# Designing a minibinder against an anti-sigma factor antagonist

The target is an anti-sigma factor antagonist from Clostridia.

Target sequence: MIINVEINDLNFIIRTAGWLDTNAAPALGAEIEKIVKAESIVLDFKELEYISSSGIRQVVAAYKKAKAMEAEFSVINVGNAVMEVFTLTNLDQKIHILPLAEPVK

Starting binder: MKSLAEQIYDYLMNNPDEKERIEKASTKFLHKLLEEYIESDEDDDEAELRIALLIELLMSLRKGDKEFLVKATEGKGEILLETLKEAVEYAKNQ

Structure prediction before any mutation:
């Protein structure tokens, strides 16, 4: 898994690529733990191919941390396979989750 | 020998009406546990484990992937079974 963090003042974008599984989840957790103060935290899943239950736990942990800081939290560019897990868990009702945008013709 | 997780999987896949009932109950209970976990200020390792086990069961049944379930729940089949019993009880009271 590849993680890229973009910071603009108190606005964080964390981009993950590959598989967010048991082996990779701690790395995402470590990046979230580094955030002490934020106005927004965005998880960008454009390049994410797979998420396990361990990955879901890290997304929930990030959401709770953002909520504790009163930061806005969203997950964007979510592909179909990953979105199925969010709908299964009903997390798409609690967390602002946006599907991967379709190109305009 | 079959693990308890494997026995649960085989039973459900061979009994479609029970599979549907257990999937519905597990989904309702998963949503309850996850909502409570999200709203809690405390770390709750037991809640995290039960949430993970329910996700893994539901995904395995949807994909027809027994090996995924067995591997993901290794050593935790009794907790999975107890969680399913609680899910069924929760669904009865809805």
């Amino acid at each position: 898994m590849i993680i890229n963090v973009e910071i603009n003042d108190l606005n964080f974008i964390i981009r993950t690529a590959g598989w967010l599984d048991t082996n990779a989840a701690p790395a995402l957790g470590a990046e979230i733990e580094k955030i002490v103060k934020a106005e927004s935290i965005v998880l960008d899943f454009k390049e994410l191919e797979y998420i396990s239950s361990s990955g879901i736990r890290q997304v929930v942990a990030a959401y709770k941390k953002a909520k504790a800081m009163e930061a806005e939290f969203s997950v964007i560019n979510v592909g179909n396979a990953v979105m199925e897990v969010f709908t299964l868990t009903n997390l798409d009702q609690k967390i602002h989750i946006l599907p991967l945008a379709e190109p305009v013709k | 020998m079959k693990s308890l997780a494997e026995q649960i999987y085989d039973y459900l896949m061979n009994n479609p009406d029970e599979k549907e009932r257990i999937e519905k109950a597990s989904t309702k209970f998963l949503h309850k546990l996850l909502e409570e976990y999200i709203e809690s200020d405390e770390d709750d390792d037991e809640a995290e484990l039960r949430i993970a086990l329910l996700i893994e069961l539901l995904m395995s049944l949807r994909k027809g992937d027994k090996e995924f379930l067995v591997k993901a729940t290794e050593g935790k089949g009794e907790i999975l079974l107890e969680t399913l019993k609680e899910a069924v009880e929760y669904a009865k009271n809805q």

All structures and binding effects described here are computed rather than measured.

1. What does p.Glu48Asp/p.Ala52Val/p.Glu56Thr do in the binder's helix 3? Predicted binding is weaker than for the reference, meaning the best design so far, here the starting binder. Asp48 keeps the salt bridge to target Arg57, and Val52 fits more closely against target Ser53. The shorter Thr56, however, loses the hydrogen bond to that serine, which may outweigh the added packing.

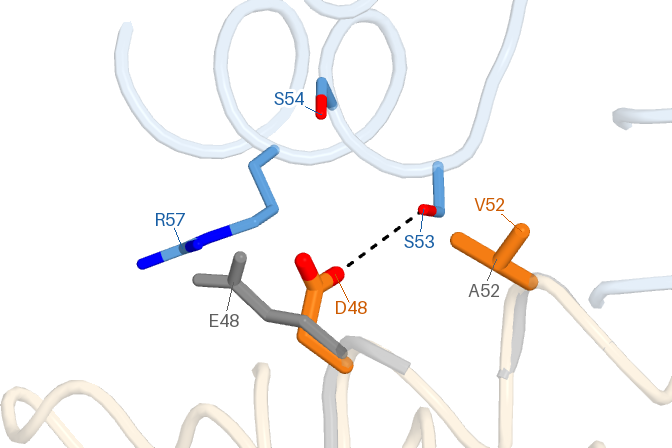
Replacements p.Glu48Asp/p.Ala52Val near target Ser53, Ser54 and Arg57, with the old binder overlaid on the new pose, old side chains gray, new ones orange and target residues blue. Dashes in these pictures mark polar contacts in a single prediction; the text follows the consensus of the predictions, so the two can differ.

2. How does p.Leu30Arg/p.Glu48Gln fare, spanning helices 2 and 3? The modelled interaction gets much weaker. In the reference, Leu30 rests on target Thr89 and Glu48 pairs with target Arg57, but this design cannot be placed reliably. A charge may be unwelcome at the leucine's packing site, though the replacements are not tested separately.

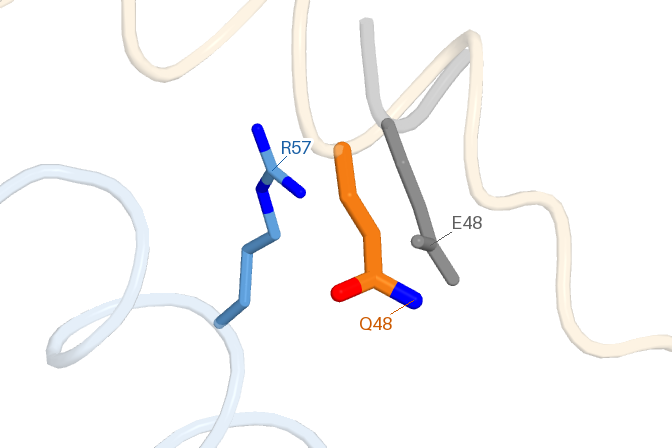
Replacement p.Glu48Gln beside target Arg57.

3. What about lysine at both positions, p.Leu30Lys/p.Glu48Lys? The predicted effect is strongly negative, and again no dependable arrangement emerges. Position 30 once more trades a hydrophobic side chain for a charged one, while Lys48 could repel target Arg57, which glutamate attracts.

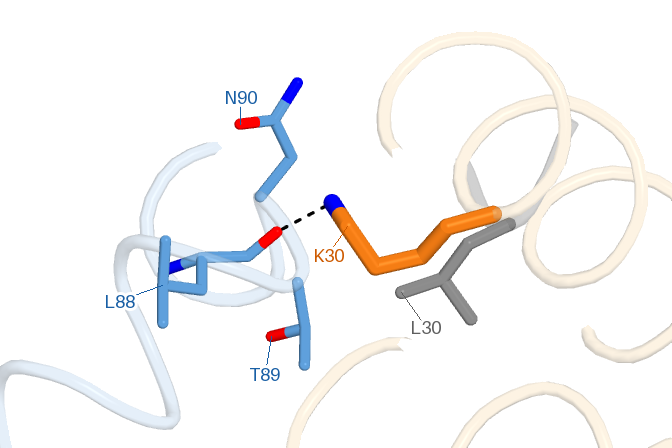
Replacement p.Leu30Lys with target Leu88, Thr89 and Asn90.

4. What follows when p.Glu35Arg/p.Glu39Asn changes two acids in helix 2? This is expected to hurt binding. Glu35 and Glu39 form salt bridges with target Lys94 and Lys67, respectively, and neither successor holds a lasting contact. These lysines appear to favor negatively charged partners.

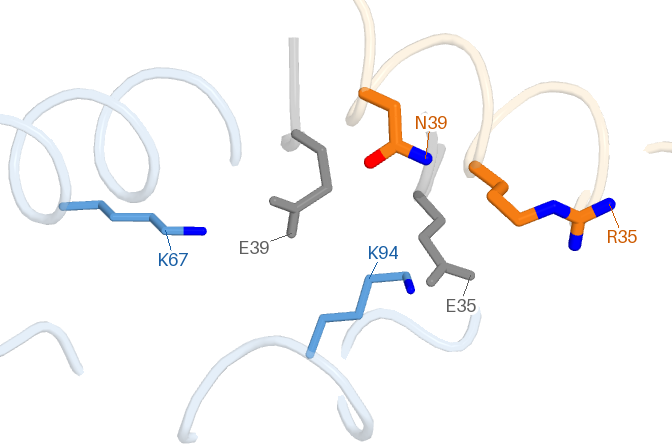
Replacements p.Glu35Arg/p.Glu39Asn with target Lys67 and Lys94.

5. How does helix 3 respond to p.Glu48Gln/p.Glu56Gln/p.Arg62Trp? The modelled interaction gets weaker. Gln48 exchanges the salt bridge to target Arg57 for a hydrogen bond, while Gln56 gives up the bond to target Ser53 and only grazes target Tyr50. New packing, of Trp62 on target Glu84 and binder Phe68 on target Tyr50, apparently does not compensate.

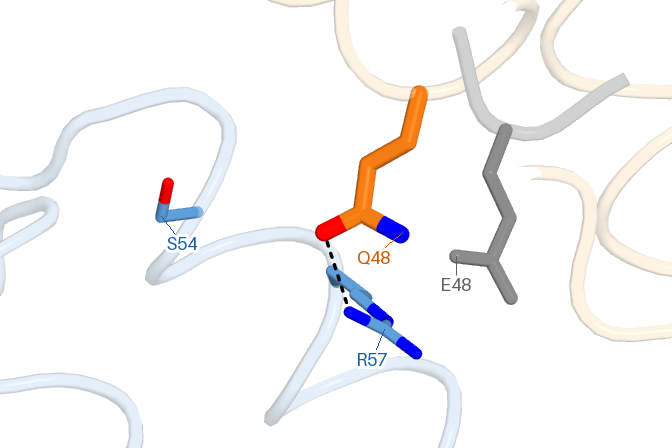
Replacement p.Glu48Gln near target Ser54 and Arg57.

6. What would you expect from p.His31Phe/p.Ile55Ser/p.Met59Ile, in helices 2 and 3? Predicted binding is far weaker. Phe31 lies against target Asn90 and Lys94 but cannot make histidine's hydrogen bond to the backbone of target Leu88. The small Ser55 loses isoleucine's packing on target Ser53 and Thr89, and binder Leu34 and Leu58 slip off target Thr89 and Leu88. Gains elsewhere, including Ile59 reaching target Val85, seem too little to offset this loosened patch.

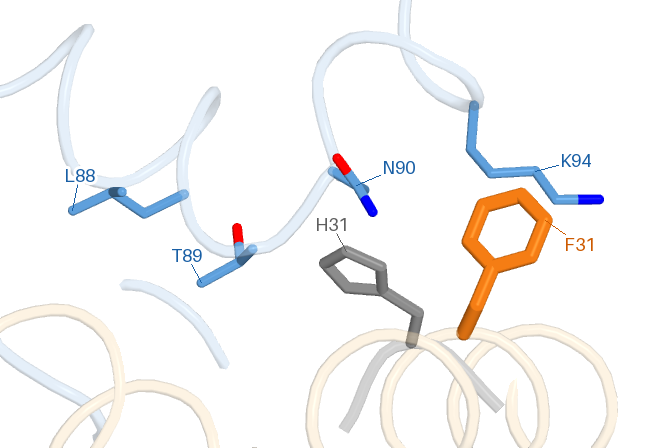
Replacement p.His31Phe among target Leu88, Thr89, Asn90 and Lys94.

7. Where does p.Leu30Lys/p.Glu39Tyr/p.Glu56Asn take the same two helices? It is expected to hurt greatly, and the binder's placement becomes too uncertain to read contacts. The original side chains supply packing on target Thr89, a salt bridge to target Lys67 and a hydrogen bond to target Ser53, so any of the replacements could contribute.

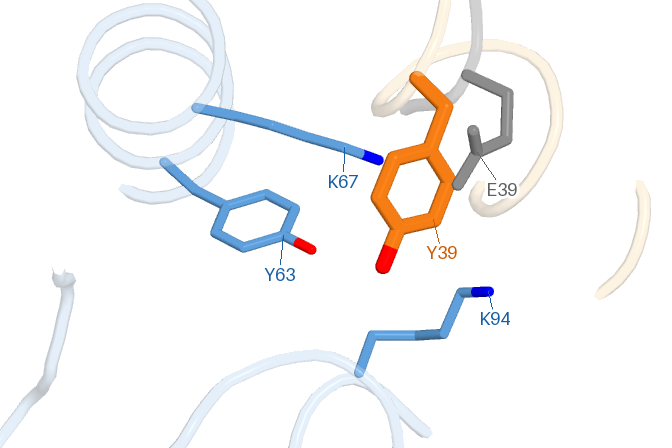
Replacement p.Glu39Tyr overlaid on the reference pose, with target Tyr63, Lys67 and Lys94.

8. And p.Ile38Ser/p.Glu39Asp/p.Glu42Gln, at the end of helix 2 and in the following loop? Here the predicted effect is strongly negative, with no trustworthy bound arrangement. Serine lacks the bulk that Ile38 sets against target Tyr63 and Lys94, and aspartate may fall short of target Lys67. Glu42 only brushes target Lys64, making its replacement a less obvious cause.

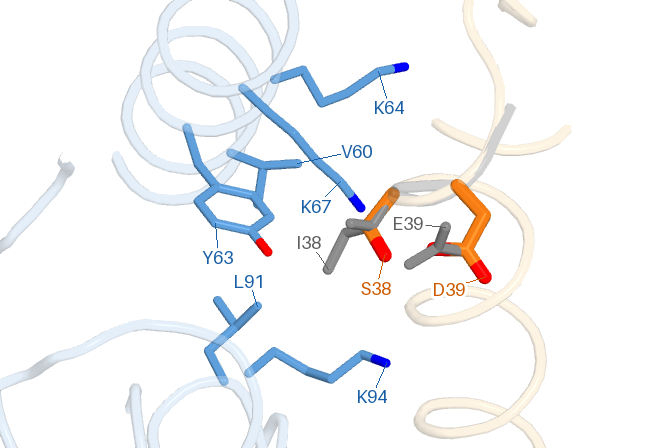
Replacements p.Ile38Ser/p.Glu39Asp overlaid on the reference pose, with target residues including Tyr63, Lys67 and Lys94.

9. What comes of p.Glu35Asp/p.Ile38Leu/p.Ala52Ser, in helices 2 and 3? Predicted binding is essentially unchanged, and the starting binder remains the reference. Asp35 retains the salt bridge to target Lys94, Leu38 keeps isoleucine's partners and adds target Val60, and Ser52, like alanine, hardly meets target Ser53. Preserving charge and aliphatic character seems sufficient here.

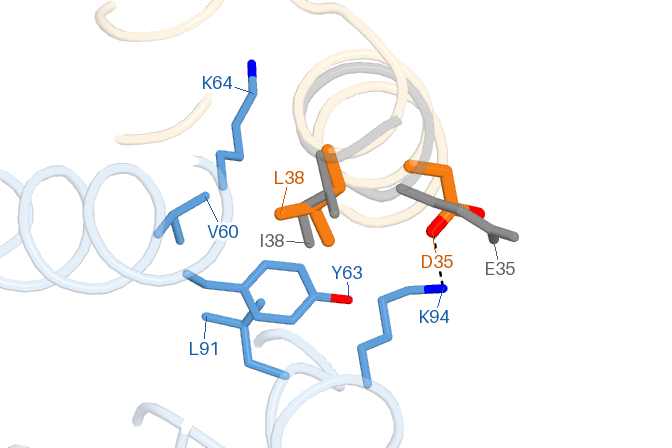
Replacements p.Glu35Asp/p.Ile38Leu with target residues including Val60, Tyr63 and Lys94.

10. How do rings in these helices compare, with p.Ile38Phe/p.Arg62His? The modelled interaction gets weaker. Phe38 adds packing on target Val60 and Leu91, while His62, like arginine, only skims target Glu84. Meanwhile binder His31 loses its hydrogen bond to the backbone of target Leu88, perhaps because the bulkier Phe38 shifts helix 2.

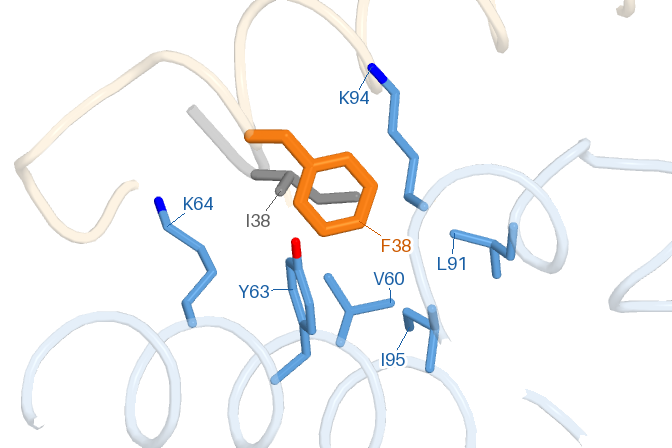
Replacement p.Ile38Phe with target residues including Val60, Tyr63, Leu91 and Lys94.

11. What happens with p.Glu48Gln/p.Glu67Ser, in helices 3 and 4? Predicted binding is much stronger, and this design becomes the reference. Gln48 hydrogen-bonds to target Arg57 in place of the salt bridge, while binder position 67 has no stable contact before or after. Binder Glu56 gains a bond to the backbone of target Ser53 and Phe68 meets target Trp19, although Leu34 leaves target Leu91. Gln48 also appears in designs 2 and 5, so its companions evidently matter, and the credit belongs to the pair.

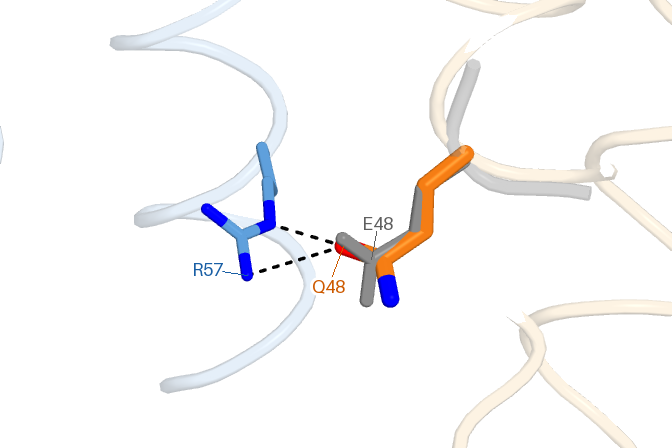
Replacement p.Glu48Gln next to target Arg57.

12. From this reference, what does p.Ile55His/p.Leu58Phe/p.Phe68Leu do in helices 3 and 4? It is expected to hurt badly, and no reliable complex is found. In the reference, Ile55 nestles among target Ser53, Ile56 and Thr89, Leu58 covers target Leu88, and Phe68 touches target Trp19 and Tyr50. A polar ring may fit poorly at position 55, but all three sites change together.

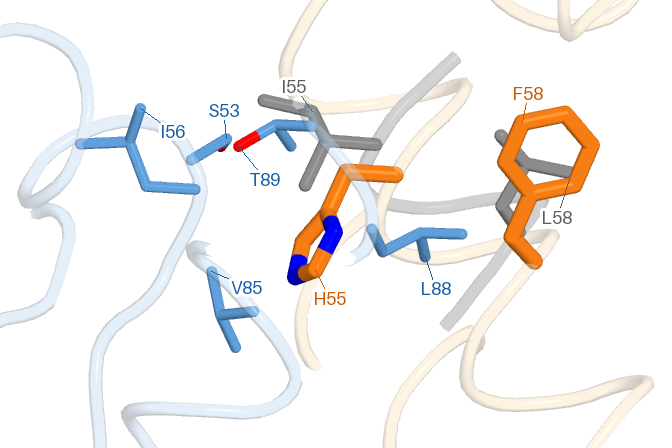
Replacements p.Ile55His/p.Leu58Phe with target Ser53, Ile56, Val85, Leu88 and Thr89.

13. How about p.Lys63His/p.Thr73Ser, also in helices 3 and 4? The predicted effect is positive, and both replacements join the reference. Where Lys63 scarcely reaches target Glu84, His63 hydrogen-bonds to it, and neighboring binder Arg62 now packs against that acid and forms a salt bridge. Position 73 makes no persistent contact either way, so the gain plausibly arises around target Glu84, though neither replacement is isolated.

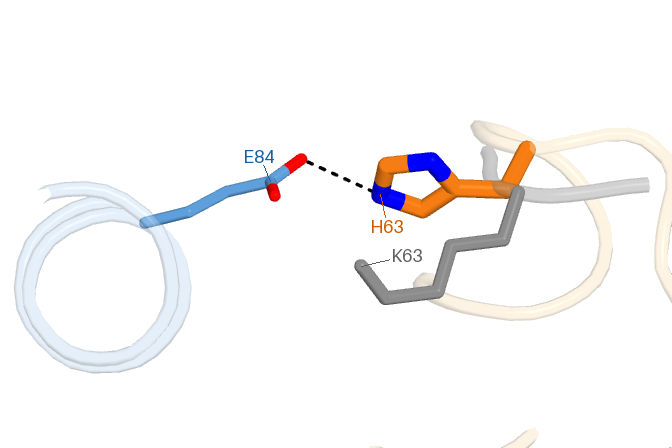
Replacement p.Lys63His beside target Glu84.

14. What is your guess for p.His31Trp/p.Ile55His, in helices 2 and 3? The modelled interaction gets far weaker, leaving the binder without a convincing placement. Tryptophan may be too large to reproduce the bond from His31 to the backbone of target Leu88, and histidine may again be a poor substitute for Ile55 against target Ser53 and Thr89.

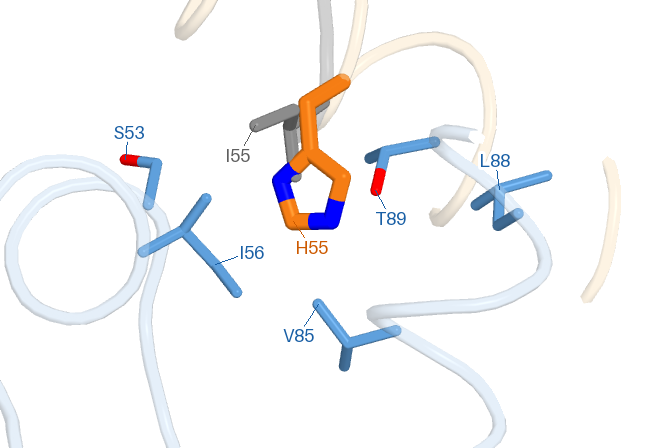
Replacement p.Ile55His among target Ser53, Ile56, Val85, Leu88 and Thr89.

15. What do the charges of p.Phe68Lys/p.Lys71Glu/p.Leu81Lys bring to helices 4 and 5? They are expected to help, and all three pass into the reference. Phe68 by now only brushes target Tyr50, whereas Lys68 lies against it, as a long, flexible side chain can along an aromatic ring. Binder positions 71 and 81 hold no regular target contact before or after, so contacts cannot explain any share they have.

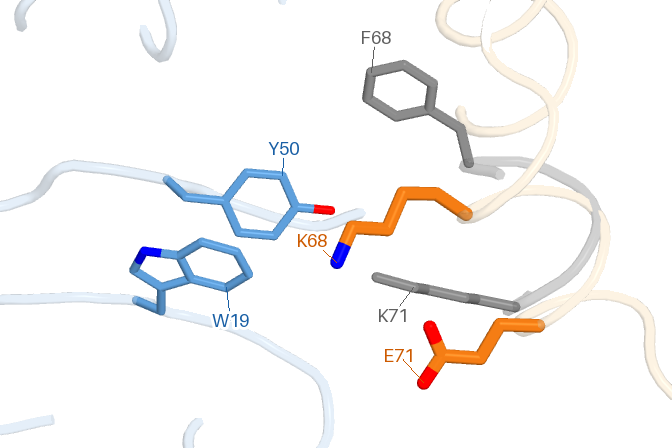
Replacements p.Phe68Lys/p.Lys71Glu with target Trp19 and Tyr50.

16. How does p.Ile55Val/p.Leu58Phe/p.Lys68Arg turn out in helices 3 and 4? Predicted binding is much weaker, so the reference stands. Phe58 still meets target Leu88, and Arg68 keeps target Tyr50 while adding a hydrogen bond to the backbone of target Ile51. Val55, one carbon smaller than isoleucine, retains target Ser53 but loses target Ile56 and Thr89. That is a plausible cause, although Phe58, shared with design 12, may also contribute.

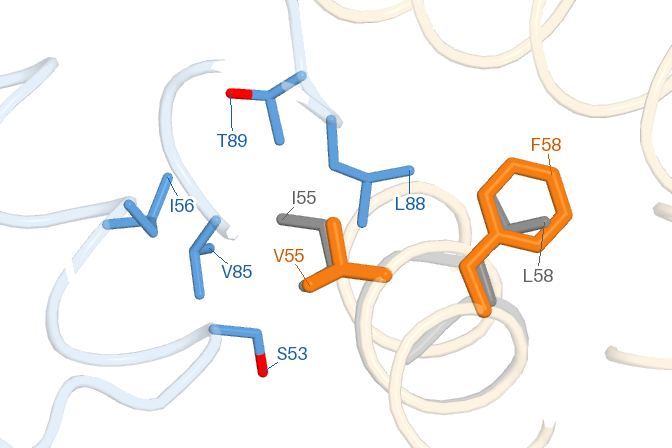
Replacements p.Ile55Val/p.Leu58Phe with target Ser53, Ile56, Val85, Leu88 and Thr89.

The best overall is design 15, with predicted binding much stronger than at the start and a confidently modelled interface. It carries p.Glu48Gln/p.Lys63His/p.Glu67Ser/p.Phe68Lys/p.Lys71Glu/p.Thr73Ser/p.Leu81Lys.

Final binder: MKSLAEQIYDYLMNNPDEKERIEKASTKFLHKLLEEYIESDEDDDEAQLRIALLIELLMSLRHGDKSKLVEASEGKGEILKETLKEAVEYAKNQ

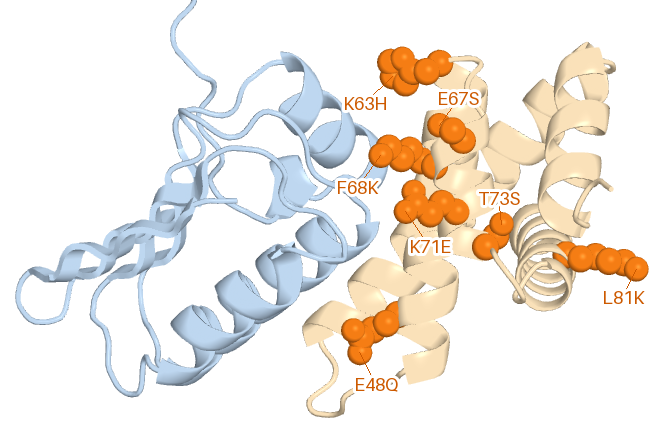
The whole final complex, with the target pale blue, the binder pale orange and side chains that differ from the start as orange spheres.

What, then, does this target want? The predictions favor aliphatic side chains at binder Leu30, Leu34, Ile55, Leu58 and Met59, covering the patch around target Leu88 and Thr89, with His31 hydrogen-bonding to the target backbone there. Binder Tyr37 and a medium-sized aliphatic residue at position 38 extend the packing to target Val60 and Tyr63.

Around this core, they favor acids at binder positions 35 and 39 for target Lys94 and Lys67, Glu56 for target Ser53, and Arg62 with His63 for target Glu84. Binder Gln48 facing target Arg57 and Lys68 facing target Tyr50 are favored together with their accompanying replacements.

Judging from combined replacements, the predictions advise against a positive charge at binder position 30, larger rings at 31 or 58, serine or phenylalanine at 38, removing the acids at 35, 39 and 56, and anything smaller or more polar than isoleucine at 55.